# Mutating a nanobody against an EthD domain-containing protein

The target, an EthD domain-containing protein from Sphingomonadales: MQIKVIYCLTRKEGISRDSFQTYWRGRHAGLVKERAEAIGMVRYVQSHSYDTAMNGAMAAARGGLDGYDGVMEGWWDSEEQAMAALTSPEGQKAMADLLDDEGEFIDFARSPIFMTHEHVIC

The starting nanobody: QVQLQESGGGLVQPGGSLRLSCAASGSDFEVYTMGWYRQAPGKQREQVATIYKSGRAEYADSVKGRFTISRDNAKNTVYLQMNSLKPEDTAVYYCNARLAVPLDRGGNSWGQGTQVTVSS

Computed backbone of the complex, before any changes:
Amino acid sequence: MQIKVIYCLTRKEGISRDSFQTYWRGRHAGLVKERAEAIGMVRYVQSHSYDTAMNGAMAAARGGLDGYDGVMEGWWDSEEQAMAALTSPEGQKAMADLLDDEGEFIDFARSPIFMTHEHVIC
Amino acid sequence: QVQLQESGGGLVQPGGSLRLSCAASGSDFEVYTMGWYRQAPGKQREQVATIYKSGRAEYADSVKGRFTISRDNAKNTVYLQMNSLKPEDTAVYYCNARLAVPLDRGGNSWGQGTQVTVSS
Repeated sequence: MQIKVIYCLTRKEGISRDSFQTYWRGRHAGLVKERAEAIGMVRYVQSHSYDTAMNGAMAAARGGLDGYDGVMEGWWDSEEQAMAALTSPEGQKAMADLLDDEGEFIDFARSPIFMTHEHVIC
Repeated sequence: QVQLQESGGGLVQPGGSLRLSCAASGSDFEVYTMGWYRQAPGKQREQVATIYKSGRAEYADSVKGRFTISRDNAKNTVYLQMNSLKPEDTAVYYCNARLAVPLDRGGNSWGQGTQVTVSS
């Protein structure tokens, strides 16, 4: 069964959203491209939050929280394929590099990350 | 899997300094995120400092400016330099090693701890 990681990103204090998104799309995305094979990730997508009146309206309608600065999604063909890649020596080195670079722009304490199974409805 | 041994704890007067060491064995040290945690009697274990593969460090607010974490990948050792010690720093200090990937139970290892006591 295919699995997908979702990472809901909050930027570090002291940086603008523009700086966060520029670093994420630029340097961090470049590192992901270099490391994707080692971690076995078969698809990687960044969703960058943007300013629109719809954001406030959707949240207000639900009494909800402020949104994130972006959402990252990564896919593996299966949990078994993910485990094999991520526990390999190359996967461990790649994940350590990626975690380190995340610390340049991501507030870890306010950025939940979790595994999912997709169910396509439409 | 990595095995961890702390050393360098002891009794020190307020305002004094100590340097803790944590020696790691059994695994490729450089891929681990290393950290120091502490636990005072009757309290929960709390994060003190974390150091990543590159040497980038993060600190608890209570120790910023006083404590410095560092690592020597050639010696498989992480250090905690503790300056301007206060009585509230009294605790057992534990070394921690974590892999970035939460895929097995062997990816999170703890030392046995070293006692630090700050007292007149």

The site is mostly helical. The binder's CDR3 loop covers a hydrophobic patch around target Met83, Leu86 and Met95, while CDR2 faces the target's acidic Asp97 and Asp100. Numbering runs sequentially along each chain, without an antibody scheme.

All structures and outcomes here are computed predictions, not measurements. Each round mutates the incumbent, the best design so far.

## Val31→Lys + Ser54→Gly + Leu99→Tyr

What happens with one mutation in each CDR?

The variant is predicted to bind far worse. Originally, Val31 touches target Lys93, Ser54 hydrogen-bonds to target Asp100, and binder Leu99 meets target Gln92. The variant has no reliable pose, so repulsion between lysines and loss of the serine hydroxyl are only possible causes.

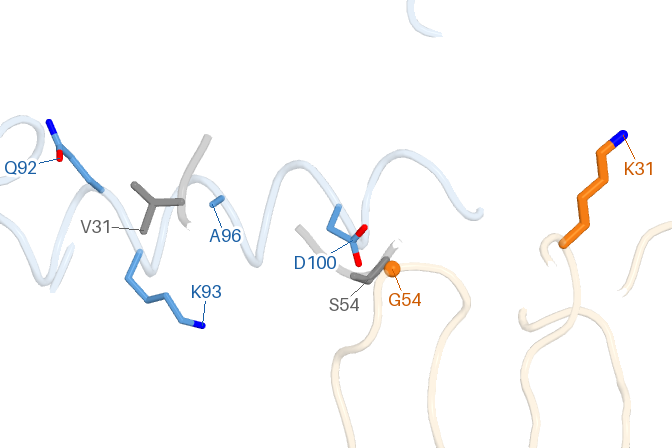
Ser54→Gly and Val31→Lys near target Lys93 and Asp100, with old side chains gray, new ones orange and target residues blue. Throughout, dashed lines are the polar contacts of just the one model drawn; the description keeps to bonds found in a majority of the models.

## Val101→Ile + Leu103→Val

Does reshaping these aliphatic CDR3 side chains matter?

The rank is about the same, so the starting design stays. Both positions lose target Leu86, while binder Arg56 gains a salt bridge to target Glu104 and a hydrogen bond to the target Gly103 backbone. These changes may cancel.

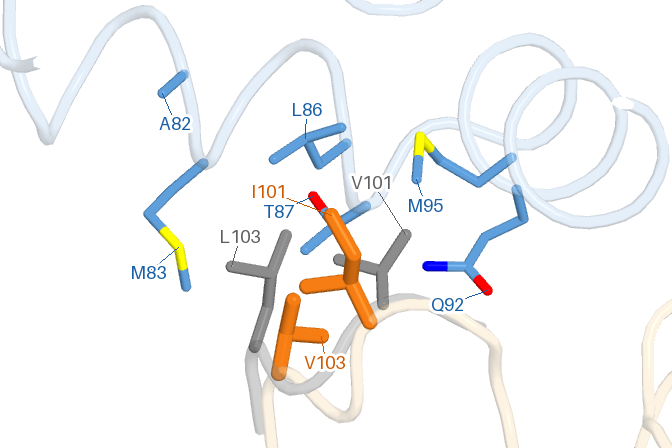
Leu103→Val and Val101→Ile beside target Met83, Leu86 and Met95.

## Ser54→Arg + Val101→Ile + Leu103→Val

What if Arg54 joins that pair?

Predicted binding is again level, and nothing is kept. Arg54 trades serine's side-chain hydrogen bond to target Asp100 for a salt bridge to target Asp97, but sits near the positive target Arg35. Ile101 and Val103 miss target Leu86, and Val103 also loses target Met83.

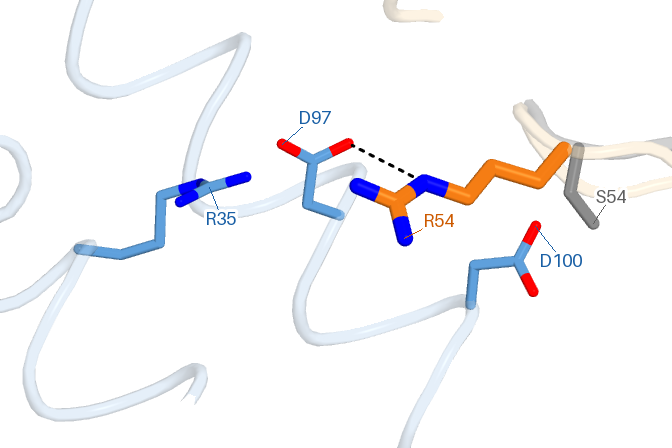
Ser54→Arg among target Arg35, Asp97 and Asp100.

## Val101→Asn + Leu103→Phe

How do an amide and an aromatic ring fare in CDR3?

This pair ranks better and becomes the incumbent. Phe103 keeps target Met83 and Leu86, gives up Thr87, and reaches target Glu79 and Ala82. Asn101 retains target Leu86 but loses Met95. The broad ring plausibly covers the helix more fully, though this round cannot separate the mutations.

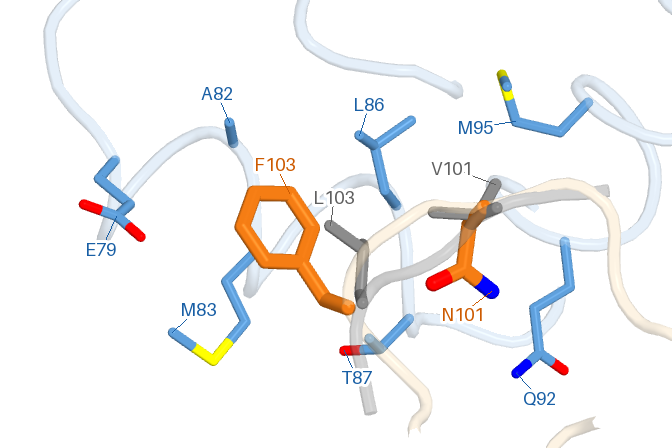
Leu103→Phe and Val101→Asn with target Glu79, Ala82, Leu86 and Met95.

## Thr33→Ile + Leu99→Ile + Pro102→Ser

What comes of introducing two isoleucines and a serine?

The result is a much poorer predicted binder. Ile33 and Ile99 make fuller contact with target Leu99 and Gln92, respectively, but Ser102 loses proline's contact with target Leu86. CDR2 also loses packing and a backbone hydrogen bond. Removing the rigid proline may loosen CDR3.

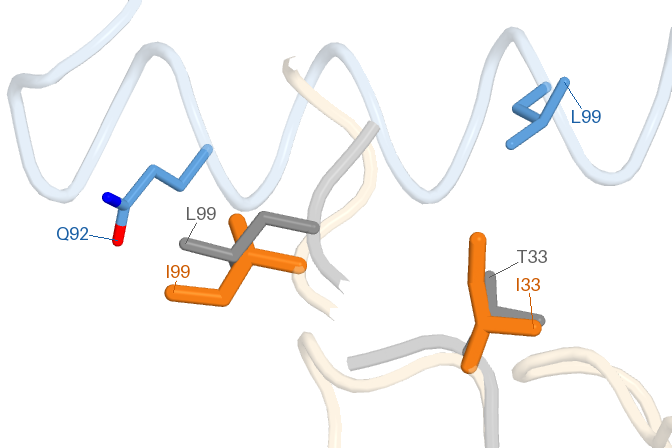
Leu99→Ile and Thr33→Ile beside target Gln92 and Leu99.

## Asp28→Tyr + Phe103→Met

What if CDR1 gains a ring while CDR3 gives one up?

By the score, this is far inferior. Tyr28 reaches target Pro89, where aspartate had no stable partner. Met103, however, loses target Glu79 and Ala82, and binder Lys53 stops packing against target Asp97. A flexible chain may be a poor substitute for the ring, but Tyr28 could share the blame.

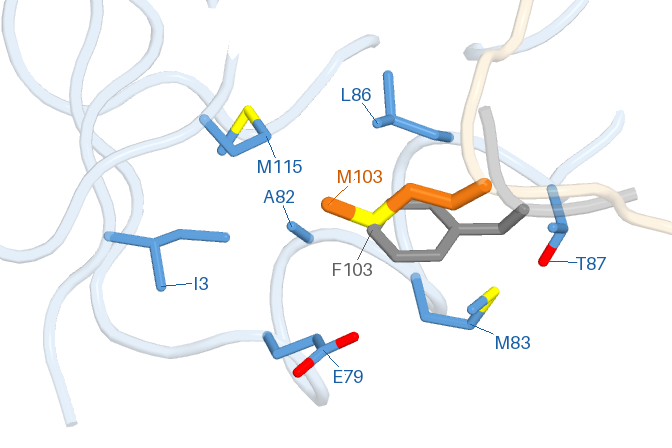
Phe103→Met with target Glu79, Ala82, Met83 and Leu86.

## Phe103→Val

What does valine alone do here?

It is predicted to bind worse. Of the ring's partners, target Glu79, Ala82, Met83 and Leu86, valine reaches only Met83. This isolated change suggests that broad coverage of the helix matters.

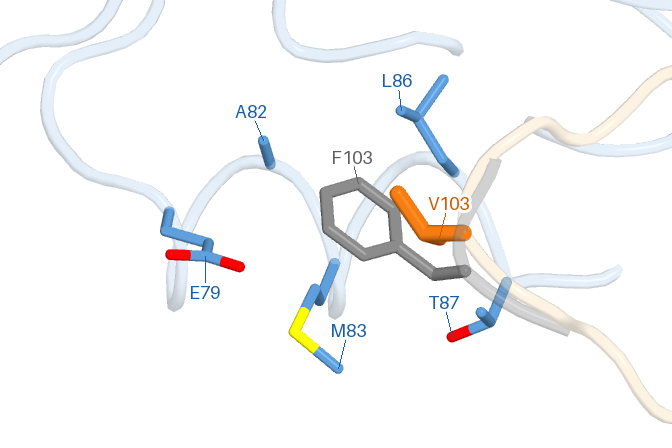
Phe103→Val facing target Ala82, Met83 and Leu86.

## Asp28→Asn

Does neutralizing this CDR1 aspartate make a difference?

The rank hardly moves, and the incumbent stays. Asn28 adds a hydrogen bond to target Gln92, which may merely replace bonds to water.

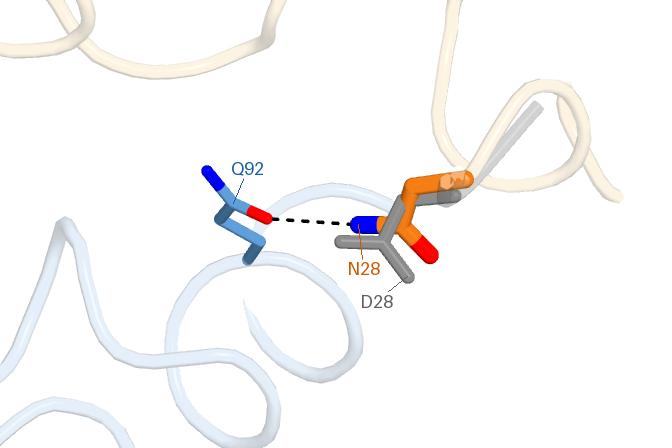
Asp28→Asn beside target Gln92.

## Asp28→Gly + Tyr52→Asp + Leu99→Lys

How does the design respond to a glycine and two new charges?

It ranks far worse and cannot be placed with confidence. In the incumbent, Tyr52 lies against target Leu99 and Asp100, while the other two positions contribute little contact. Asp52 would remove that packing and put acid beside acid, a plausible but unisolated cause.

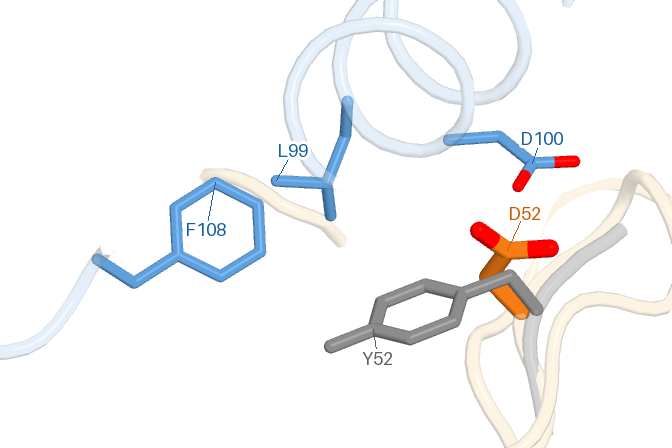
Tyr52→Asp with target Leu99, Asp100 and Phe108.

## Arg56→Leu + Ala100→Trp

What about more hydrophobic surface at these positions?

The pair is predicted to destabilize the complex greatly, leaving no dependable pose. Leucine cannot reproduce Arg56's salt bridge to target Asp100 or its hydrogen bond to that residue's backbone. Tryptophan may also be too large where binder Ala100 nestles against target Met95 and Leu99.

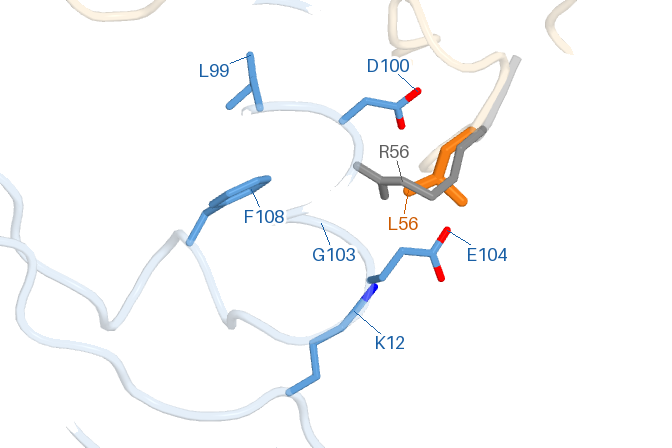
Arg56→Leu near target Lys12, Asp100 and Gly103.

## Lys53→Asp + Ser54→Arg + Arg98→Ala

What follows from rearranging these charges?

The variant is predicted to bind better, and all three mutations carry forward. Lys53's salt bridge to target Asp97 gives way to one between Asp53 and target Lys93. Arg54 now pairs with target Asp100 and Asp101, whereas alongside Lys53 it paired with target Asp97.

The neighbors may therefore work together, despite Asp53 lying near target acids and Arg54 near target Arg35. Position 98 makes no lasting contact before or after, so its share is unknown.

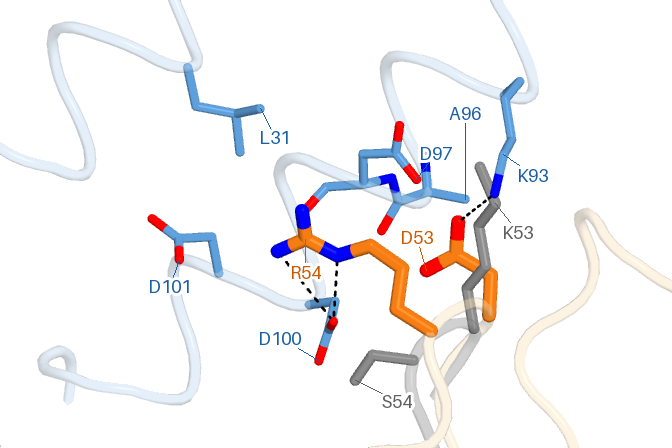
Lys53→Asp and Ser54→Arg facing target Lys93, Asp97, Asp100 and Asp101.

## Leu99→Ala

Does trimming the binder's Leu99 change anything?

The two designs are about equal by the score, and leucine stays. It only grazes target Gln92, so losing that contact appears to cost little.

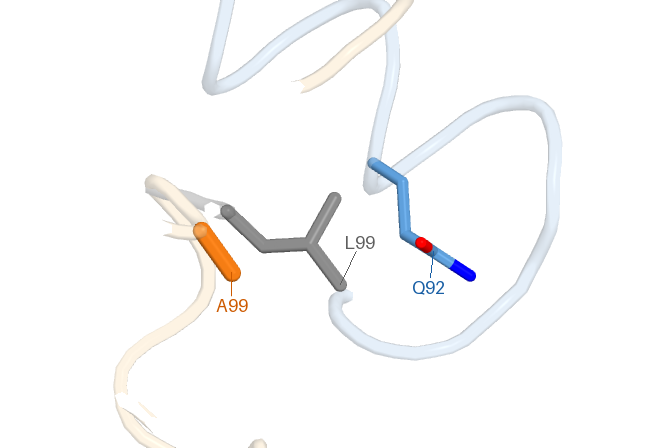
Leu99→Ala near target Gln92.

## Arg54→Ala

And what about trimming Arg54?

This variant ranks far worse, with no trustworthy pose. Alanine cannot form the salt bridges to target Asp100 and Asp101, nor the original serine's side-chain hydrogen bond. The acidic patch seems to need a polar partner here, perhaps especially with binder Asp53 next door.

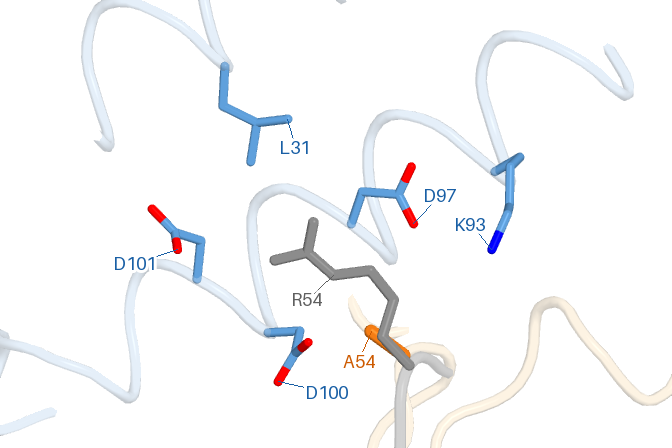
Arg54→Ala with target Asp97, Asp100 and Asp101.

## Arg105→Gly

What does removing this CDR3 side chain do?

It yields a better predicted binder, the new incumbent. Neither residue holds a contact with the target, though binder Phe103 now also reaches target Thr87. Glycine may let the loop settle differently, but no direct contact explains the gain.

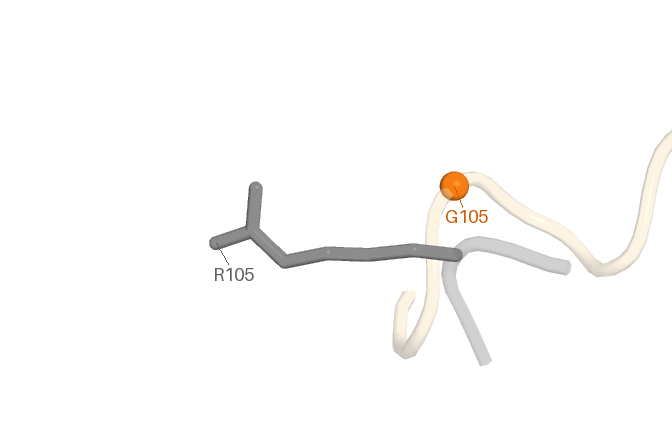
Arg105→Gly, with no target residue near enough to draw.

## Asp53→His + Asn101→Leu + Phe103→Tyr

How does the interface take histidine, leucine and tyrosine together?

Predicted binding is far worse, and the pose is uncertain. His53 cannot keep aspartate's salt bridge to target Lys93, Leu101 replaces an amide beside target Leu86, and Tyr103 brings a hydroxyl to a largely nonpolar patch. Any could contribute.

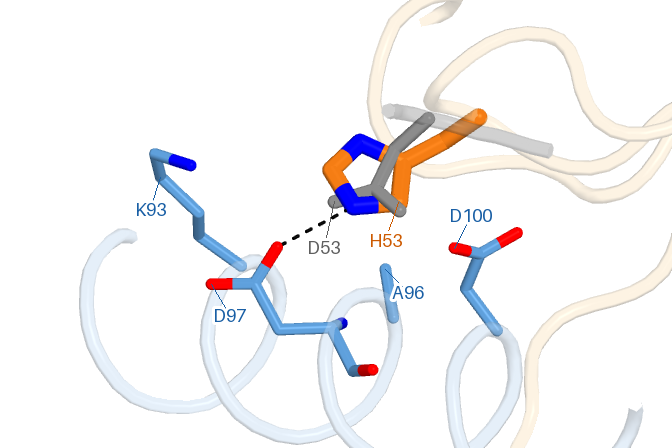
Asp53→His near target Lys93, Ala96 and Asp97.

## Asp28→Glu

Does a longer acid at position 28 matter?

It ranks about level and is not kept. Neither side chain engages the target consistently.

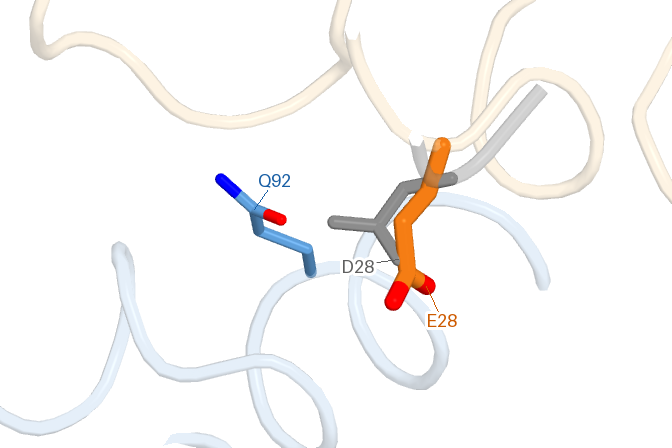
Asp28→Glu with target Gln92.

## Val31→Tyr + Asp53→Lys + Asn101→Trp

What if Lys53 returns along with two aromatics?

The design is far inferior by the score and has no settled pose. The rings may crowd spots where Val31 meets target Gln92 and Lys93, and Asn101 meets target Leu86. Lys53 forfeits the pairing with target Lys93, although earlier designs tolerate it.

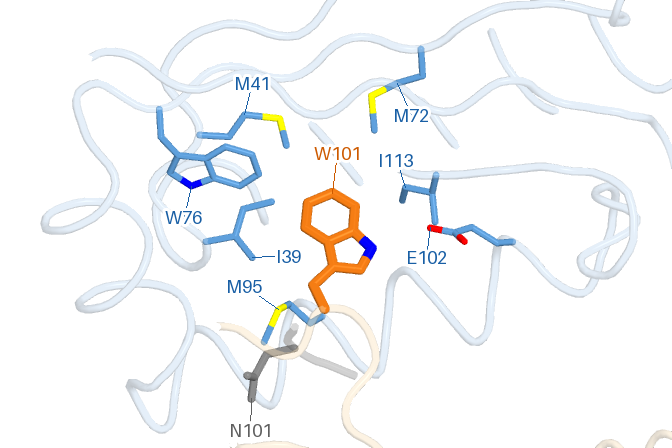
Asn101→Trp among target Met72, Trp76 and Met95.

## Tyr52→Lys + Asp53→Glu + Phe103→Tyr

How do lysine and glutamate in CDR2 combine with Tyr103?

They are predicted to destabilize the complex severely, and no reliable placement emerges. Lys52 removes the ring lying on target Leu99 and Asp100, while Glu53 lengthens the acid facing target Lys93. Tyr103 again accompanies a large drop, but is never tested alone.

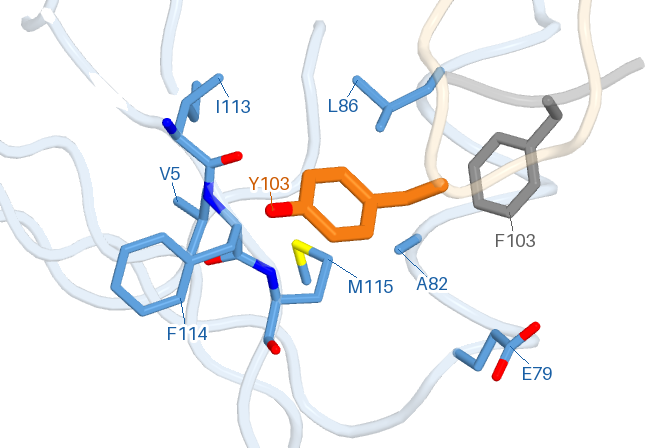
Phe103→Tyr near target Glu79, Ala82 and Leu86.

## Which design ranks highest?

The last incumbent carries Lys53→Asp + Ser54→Arg + Arg98→Ala + Val101→Asn + Leu103→Phe + Arg105→Gly. It ranks far better than the start, with a confidently predicted interface.

Its sequence: QVQLQESGGGLVQPGGSLRLSCAASGSDFEVYTMGWYRQAPGKQREQVATIYDRGRAEYADSVKGRFTISRDNAKNTVYLQMNSLKPEDTAVYYCNAALANPFDGGGNSWGQGTQVTVSS

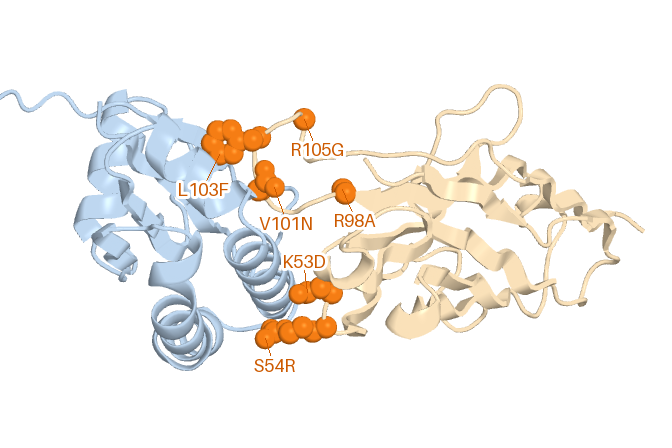
The final complex, with the target pale blue, the binder pale orange and side chains that differ from the start as orange spheres.

## What does this target want from a binder?

The predictions favor matched charges in CDR2 and broad hydrophobic packing in CDR3. Single mutations support arginine at binder position 54, facing target Asp100 and Asp101, and phenylalanine at binder position 103, along the target helix from Glu79 to Thr87. They also favor glycine over arginine at binder position 105.

Evidence from combined mutations is less certain. In the binder, it favors Asp53 opposite target Lys93, aromatic Tyr52, positive Arg56, rigid Pro102, and compact residues at 31, 100 and 101.

The predictions argue against shrinking Phe103, stripping CDR2 of partners for the target's acids, or adding bulky rings at those compact positions. Single changes at the binder's peripheral positions 28 and 99 make little predicted difference.